Scientist: The surface this binder covers is mostly helical, with a loop near the end of the target's chain. The target is an HPt domain-containing protein from Gammaproteobacteria, possibly just one domain of it, and the binder is a nanobody.

Target: MRTFDLTAALGDRANQPEISRLLVAQLMTSNNEDTRKLRRAQEREQTQELNELAHRLAGMASLIHAHAVERACHQLEIACGESSVRKLADAVDDLVTALGELQCELHDWMTMTAPQGTAKS

Starting nanobody: QVKLEESGGGLVQAGGSLRLSCAASGSDGSFDFMGWFRQAPGKEREFVADINLAFDVTYYADSVKGRFTIYRDNYKNTVYLQMNSLKPEDTAVYYCNAINFEEGAEYWGQGTQVTVSS

Computed backbone of the complex, before any changes:
């Protein structure tokens, strides 16, 4: 079962693979950048930056119905309001794990939508 | 104008190794993904491996995990596919693929033949 819903999130664009593939590739690049930022901010205990990243990622996750990522973002926002380094680190790890699972499924979609079977491109 | 050029294909005995190269020209921008698909005669083109170039995140088809390694040249727009422990089932035309979101385009190479004899 996919951890997201591109058909519901992209609407008519889901039926236009040239456009939707480029948008998904950009989303995957942005998510990789945010994963790096999460790791760096967590290492440096930059709680405000973690909260801002969680908020932005929650918006993305909501748009594509990536509920596991959305929940992990919410948990990170809660952890940002607490004074436990351990709880903050655990929330970041959970979000990074959920993002990694999303990235694998987005990548699977990309490989499934590549030109196949006719040698056309 | 972007152009992808594959090289490094050839004939090799089962158990042998080959290294494919894909060089991209005609773009000053970063690619989001570069990688490889392959197509054996009478079969559909299938994914082999790719790499997200900004973050060096790699992906592999299950059939090649542990035998193939994709990596890039940090100083060139070039991606390599090291193919070890080759099997006759790996025989195919291997196509380079690249995606550049900034230019709004996806590119494919002309293909390079890999033939693995038993």
């Amino acid at each position: 079962m996919r951890t997201f819903d591109l058909t519901a999130a992209l609407g008519d664009r889901a039926n236009q693979p040239e456009i939707s593939r480029l948008l998904v590739a950009q989303l995957m690049t942005s998510n990789n950048e945010d994963t790096r930022k999460l790791r760096r901010a967590q290492e440096r205990e930059q709680t405000q930056e973690l909260n801002e990243l969680a908020h932005r990622l929650a918006g993305m996750a909501s748009l594509i119905h990536a509920h596991a990522v959305e929940r992990a973002c919410h948990q990170l926002e809660i952890a940002c309001g607490e004074s436990s380094v351990r709880k903050l680190a655990d929330a970041v790890d959970d979000l990074v794990t959920a993002l990694g699972e999303l990235q694998c499924e987005l990548h699977d979609w990309m490989t499934m939508t590549a030109p196949q079977g006719t040698a056309k491109s | 104008q972007v152009k992808l050029e594959e090289s490094g294909g050839g004939l090799v005995q089962a158990g042998g190794s080959l290294r494919l190269s894909c060089a991209a020209s005609g773009s000053d921008g970063s690619f989001d993904f570069m990688g490889w698909f392959r197509q054996a005669p009478g079969k559909e083109r299938e994914f082999v491996a790719d790499i997200n170039l900004a973050f060096d995140v790699t992906y592999y088809a299950d059939s090649v995990k542990g035998r193939f390694t994709i990596y890039r040249d940090n100083y060139k727009n070039t991606v390599y596919l090291q193919m070890n422990s080759l099997k006759p089932e790996d025989t195919a035309v291997y196509y380079c693929n690249a995606i550049n979101f900034e230019e709004g385009a996806e590119y494919w190479g002309q293909g390079t033949q890999v033939t693995v004899s038993s």

How should I read the results?

Colleague: Every structure and outcome here is computed, and none is measured. Numbering runs sequentially along each chain, not by an antibody scheme. Each mutant is made from the working design, the best so far, and compared with it.

Scientist: The first mutant changes A to V at position 54 in CDR2 and F to Y at position 101 in CDR3. A54 grazes the target's R36, while F101 rests against its L22, L23 and Q26. What happens?

Colleague: Predicted affinity falls sharply, and the starting design stays. The mutant cannot be placed reliably on the target, so there are no new contacts to interpret. Either the branched valine or the added hydroxyl could be responsible.

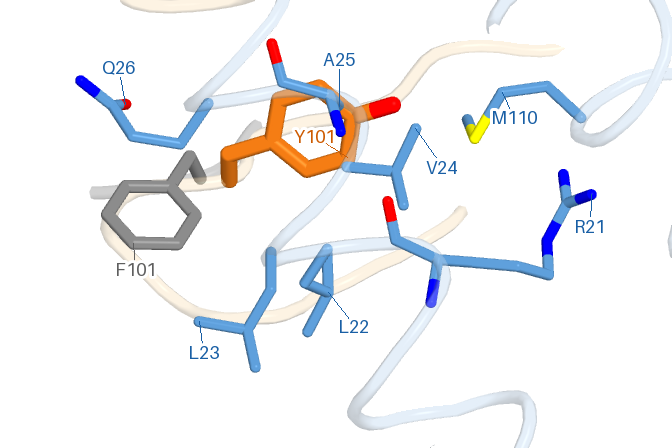
F to Y at position 101, overlaid on the earlier design's pose near target L22, L23 and Q26, with the old side chain gray, the new one orange and the target's residues blue. Each close-up shows one of several predicted models, with close polar atoms joined by dashes; a bond that most other predictions lack is treated as absent in the text.

Scientist: What about A to W at position 105? That CDR3 alanine only brushes the target's L22.

Colleague: Predicted binding is reduced. Tryptophan makes no more of L22 than alanine does, and the binder's F55 loses contact with target T29. The large ring may disturb the fit while adding no useful packing.

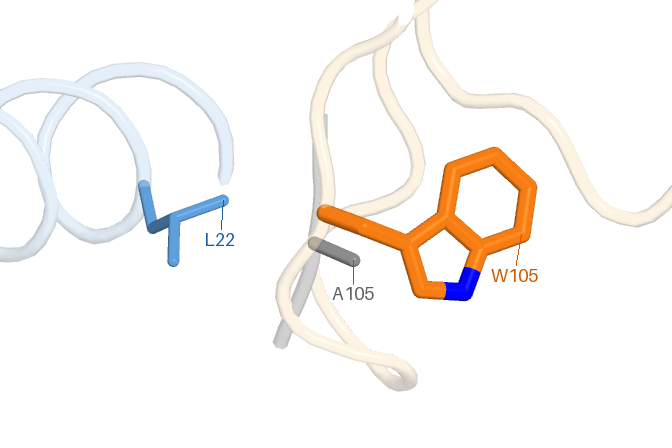
A to W at position 105, beside target L22.

Scientist: Now take N to D at position 52 in CDR2, with G to F at position 104 in CDR3. N52 hardly reaches the target's T29 and N32, and G104 is just as marginal against its L22.

Colleague: Predicted affinity rises greatly, and this becomes the working design. D52 hydrogen-bonds to T29 and N32, while F104 lies on the target's hydrophobic I19, L22 and L23. The binder's V57, I99 and F101 also gain contacts with target N32, L22 and A25, respectively. A carboxylate accepts hydrogen bonds well and a phenyl ring suits a greasy patch, but this mutant cannot separate their contributions.

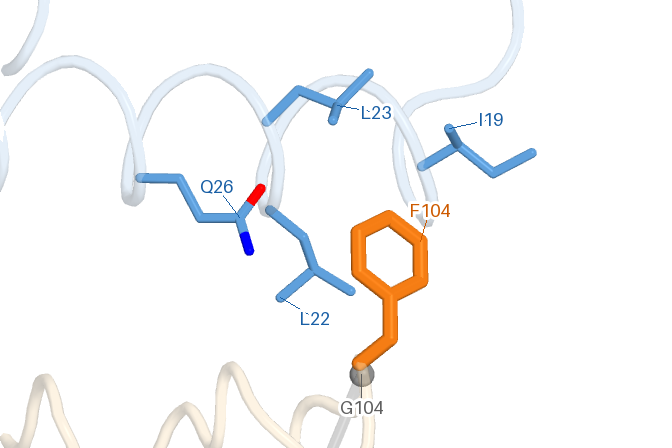
G to F at position 104, with target I19, L22, L23 and Q26.

Scientist: Within CDR2, suppose we change F to T at position 55 and Y to H at position 59. F55 covers target T29, N32, E33 and R36, and makes a backbone hydrogen bond with R36. Y59 leans on target M28 and H107.

Colleague: There is a large fall in predicted affinity, so neither edit stays. T55 keeps only N32 and E33, and H59 only H107. The binder's CDR3 also loses some packing on target L22 and L23. The smaller side chains probably cover too little surface, though I can't say which matters more.

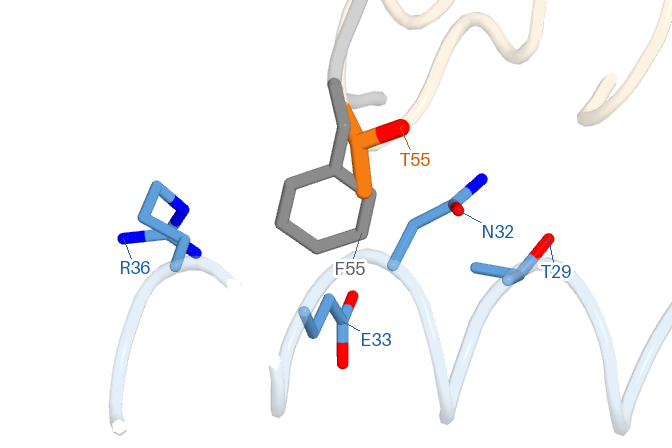
F to T at position 55, with target T29, N32, E33 and R36.

Scientist: In the working design, F101 sits against target A25, Q26 and T29. How does F to T at position 101 fare?

Colleague: Predicted binding is essentially unchanged, and we keep phenylalanine. T101 still meets A25 and Q26, and makes a backbone hydrogen bond with Q26. Elsewhere the binder's N97 gains a hydrogen bond to target R21, while D52 loses its bond to T29 and F55 its bond with R36. These shifts may offset each other, and the ring appears dispensable.

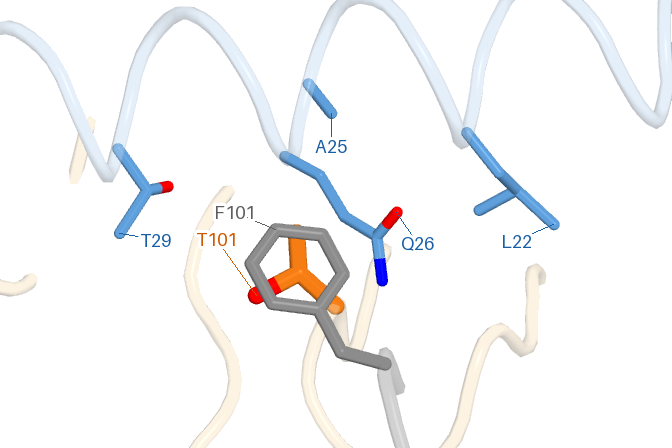
F to T at position 101, with target L22, A25, Q26 and T29.

Scientist: And F to W at position 55 with F to M at position 101? The first phenylalanine spans the target's helix from T29 to R36, and the second touches its A25, Q26 and T29.

Colleague: Together they reduce predicted binding. W55 retains packing on N32, E33 and R36, and M101 meets L22, A25 and Q26, but both leave T29. The binder's D52, V57 and Y59 each give up a contact too. The larger ring might unsettle CDR2, although methionine's part is unresolved.

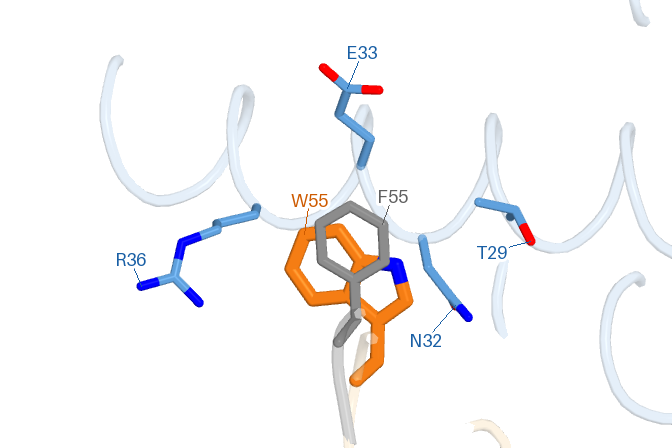
F to W at position 55, with target T29, N32, E33 and R36.

Scientist: What does F to Y at position 101 do by itself, starting from those contacts with target A25, Q26 and T29?

Colleague: Predicted affinity falls steeply. Y101 holds on to Q26 alone. Since the only addition is a hydroxyl, I infer that the site has no room for a longer ring system, or no partner for a polar group at its tip.

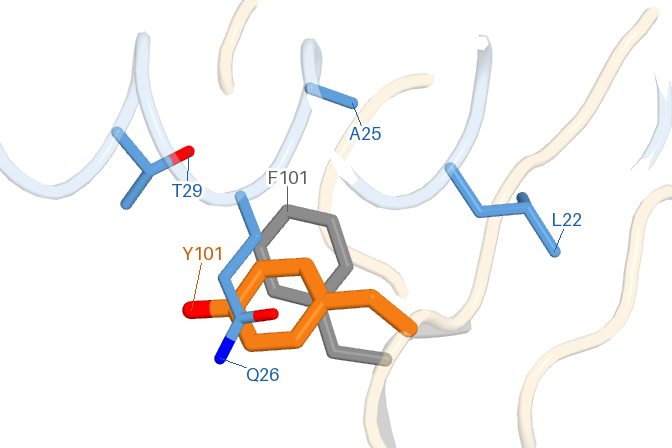
F to Y at position 101, with target L22, A25, Q26 and T29.

Scientist: Consider Y to L at position 59 plus F to W at position 101. The tyrosine contacts target M28 and H107, and the phenylalanine target A25, Q26 and T29.

Colleague: Predicted binding is greatly reduced, and no dependable model of the complex emerges. Crowding at 101 would agree with the tyrosine result, but losing the ring at 59 could also account for it.

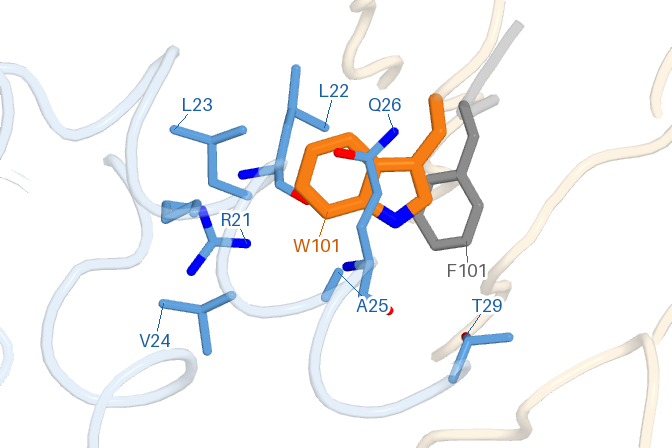
F to W at position 101, overlaid on the earlier design's pose near target L22, A25, Q26 and T29.

Scientist: How about A to E at position 105, where alanine just skims the target's L22?

Colleague: Predicted affinity holds about level, and alanine stays. E105 also only skims L22, while the binder's I99 slips off that leucine. This position seems to sit at the rim, tolerating a flexible, charged side chain better than a bulky ring.

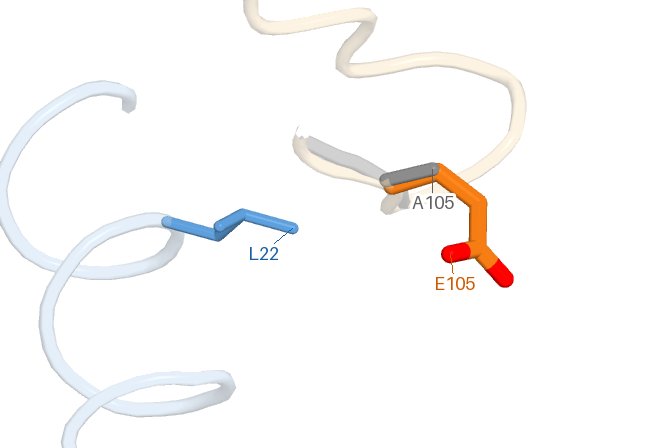
A to E at position 105, beside target L22.

Scientist: Then F to E at position 104, replacing the ring that lies on target I19, L22 and L23?

Colleague: Predicted binding is about the same, so the working design stands. E104 scarcely reaches L22, and the binder's I99 loses its contact there too. The contacts don't explain why this costs so little. It hints that D52 supplies much of the earlier gain, though that edit is not tested alone.

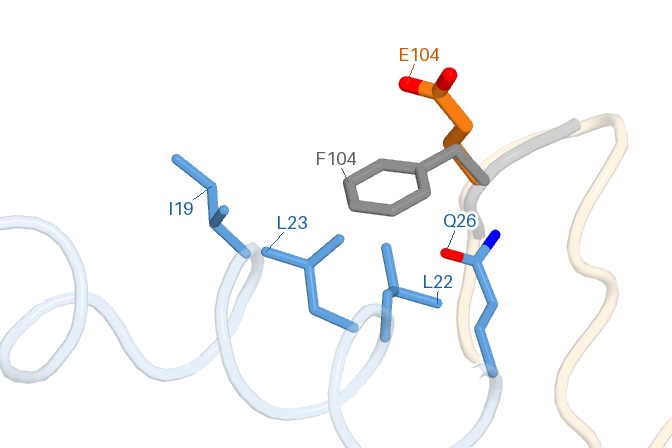
F to E at position 104, with target I19, L22, L23 and Q26.

Scientist: Another mutant has F to I at position 33 in CDR1 and D to S at position 50 in CDR2. F33 touches target A25, while D50 sits against target H107 and hydrogen-bonds to it.

Colleague: A steep fall in predicted affinity follows, with no trustworthy binding position. Serine is shorter and uncharged, so it may fail to hold the histidine, and isoleucine's branching may fit poorly against the helix. The two effects can't be told apart.

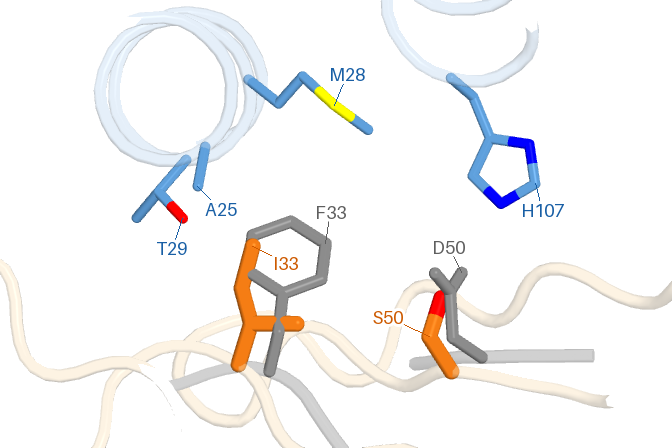
F to I at position 33 and D to S at position 50, with target A25, M28, T29 and H107.

Scientist: What comes of F to L at position 101, again facing target A25, Q26 and T29?

Colleague: It leaves predicted binding much as it is, and isn't adopted. L101 keeps A25 and Q26. As with threonine, the binder's N97 bonds to target R21 and I99 reaches A25, while CDR2 loses hydrogen bonds with T29 and R36. A smaller side chain apparently suffices.

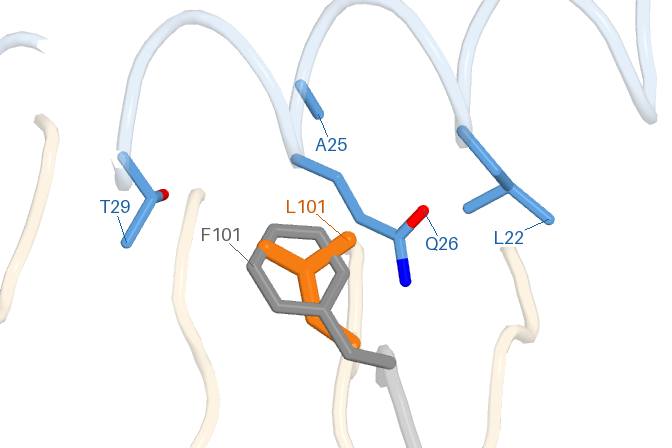
F to L at position 101, with target L22, A25, Q26 and T29.

Scientist: The binder's E106, in CDR3, forms a salt bridge with target R21. What about E to D at position 106?

Colleague: Predicted affinity hardly moves, so glutamate remains. D106 keeps the salt bridge, and the binder's N97 adds a hydrogen bond to R21, while W108 loses contact with target P115. Arginine's long, flexible side chain can probably meet either acid.

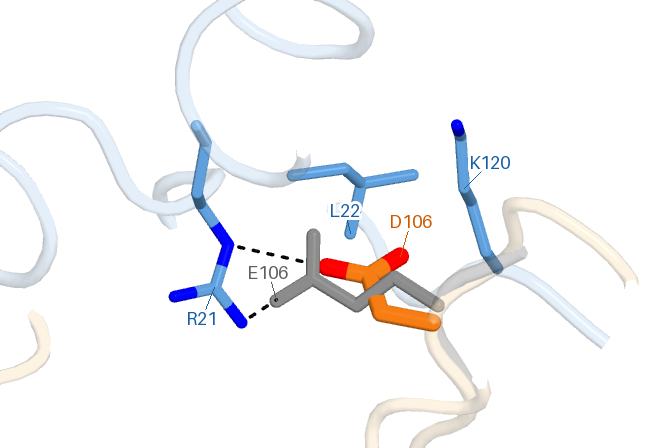
E to D at position 106, with target R21, L22 and K120.

Scientist: Take Y to E at position 59 along with I to V at position 99 in CDR3. Y59 rests on target M28 and H107, and I99 on target L22.

Colleague: Predicted binding is reduced with this pair. E59 keeps H107 but not M28, and V99 only grazes L22 and A25. The binder's F104 also comes off target L23. Both edits remove nonpolar surface, a plausible cause, but neither is isolated.

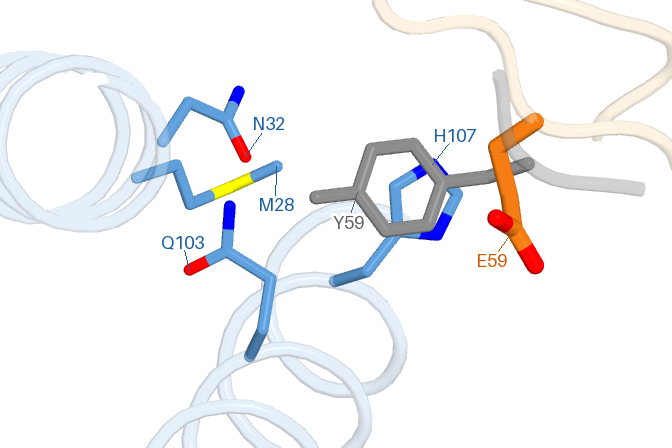
Y to E at position 59, with target M28, N32, Q103 and H107.

Scientist: And F to V at position 101, in place of the ring against target A25, Q26 and T29?

Colleague: No real change shows in predicted binding, and phenylalanine stays. V101 contacts A25 and Q26, with much the same gains and losses elsewhere as threonine and leucine. Those two target residues seem adequately covered by a compact side chain.

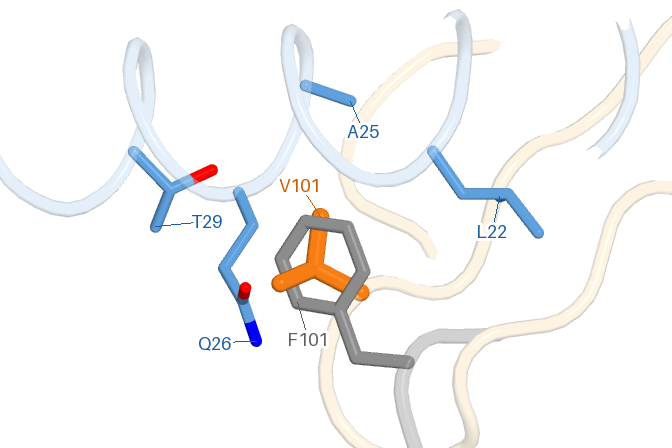
F to V at position 101, with target L22, A25, Q26 and T29.

Scientist: What happens with F to Q at position 33, where the ring touches target A25?

Colleague: Predicted affinity rises, making this the working design. Q33 still sits against A25 and now hydrogen-bonds to its backbone and to target T29. The binder's R45 gains a hydrogen bond to the backbone of target P115, and Y59 reaches target C104. The amide probably helps by satisfying polar groups that a phenyl ring can only cover.

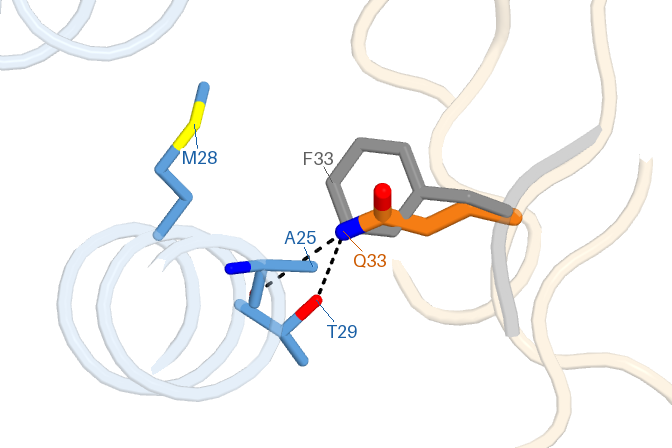
F to Q at position 33, with target A25, M28 and T29.

Scientist: How does V to L at position 57 do? That CDR2 valine lies against target N32.

Colleague: Predicted binding is sharply reduced, so valine stays. L57 still touches N32, but the binder's Q33 loses its hydrogen bonds to target A25 and T29, and R45 its packing on target Q116. The longer side chain may shift how the whole nanobody sits.

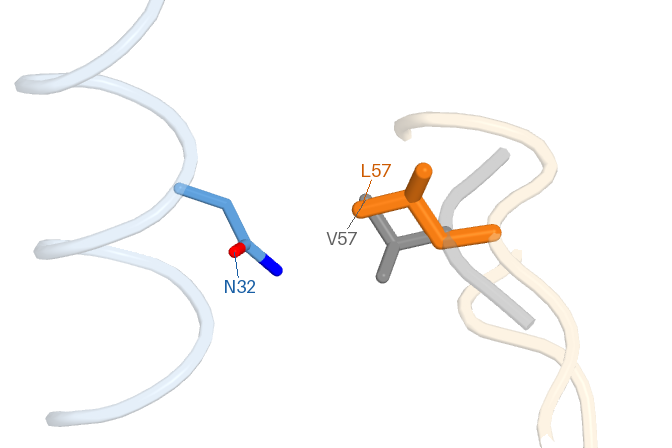
V to L at position 57, beside target N32.

Scientist: Which design comes out best overall?

Colleague: The one carrying F to Q at position 33, N to D at position 52 and G to F at position 104. Its predicted binding is greatly improved over the start, and its interface is modelled with confidence.

Final nanobody: QVKLEESGGGLVQAGGSLRLSCAASGSDGSFDQMGWFRQAPGKEREFVADIDLAFDVTYYADSVKGRFTIYRDNYKNTVYLQMNSLKPEDTAVYYCNAINFEEFAEYWGQGTQVTVSS

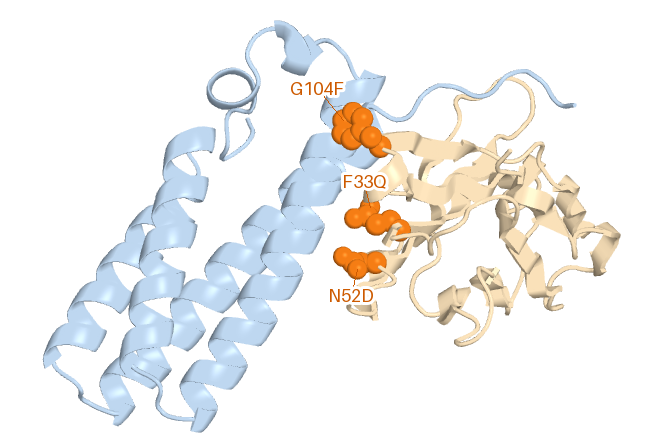
The final complex, with the target pale blue, the binder pale orange and the side chains that differ from the start as orange spheres.

Scientist: So what does this target want from a binder?

Colleague: The predictions favor hydrogen-bonding side chains facing the target's A25, T29 and N32, supplied by the binder's Q33 and D52. Around them, they favor keeping F55 along that helix, a compact V57, and D50 and Y59 against target H107. Of these neighbors, only position 57 is tested alone.

In CDR3, either acid at 106 pairs with target R21. Position 101 accepts phenylalanine or the smaller leucine, valine and threonine, and F104 covers a hydrophobic patch but appears replaceable. The framework's F37, R45 and W108 hold the target's loop from A114 to G117, and F47 meets its H107 and T111, though none is varied.

The predictions argue against tyrosine at 101, tryptophan at 105 and leucine at 57. From paired edits, they also counsel caution with tryptophan at 55 or 101, and with shrinking the side chains at 50, 55 or 59.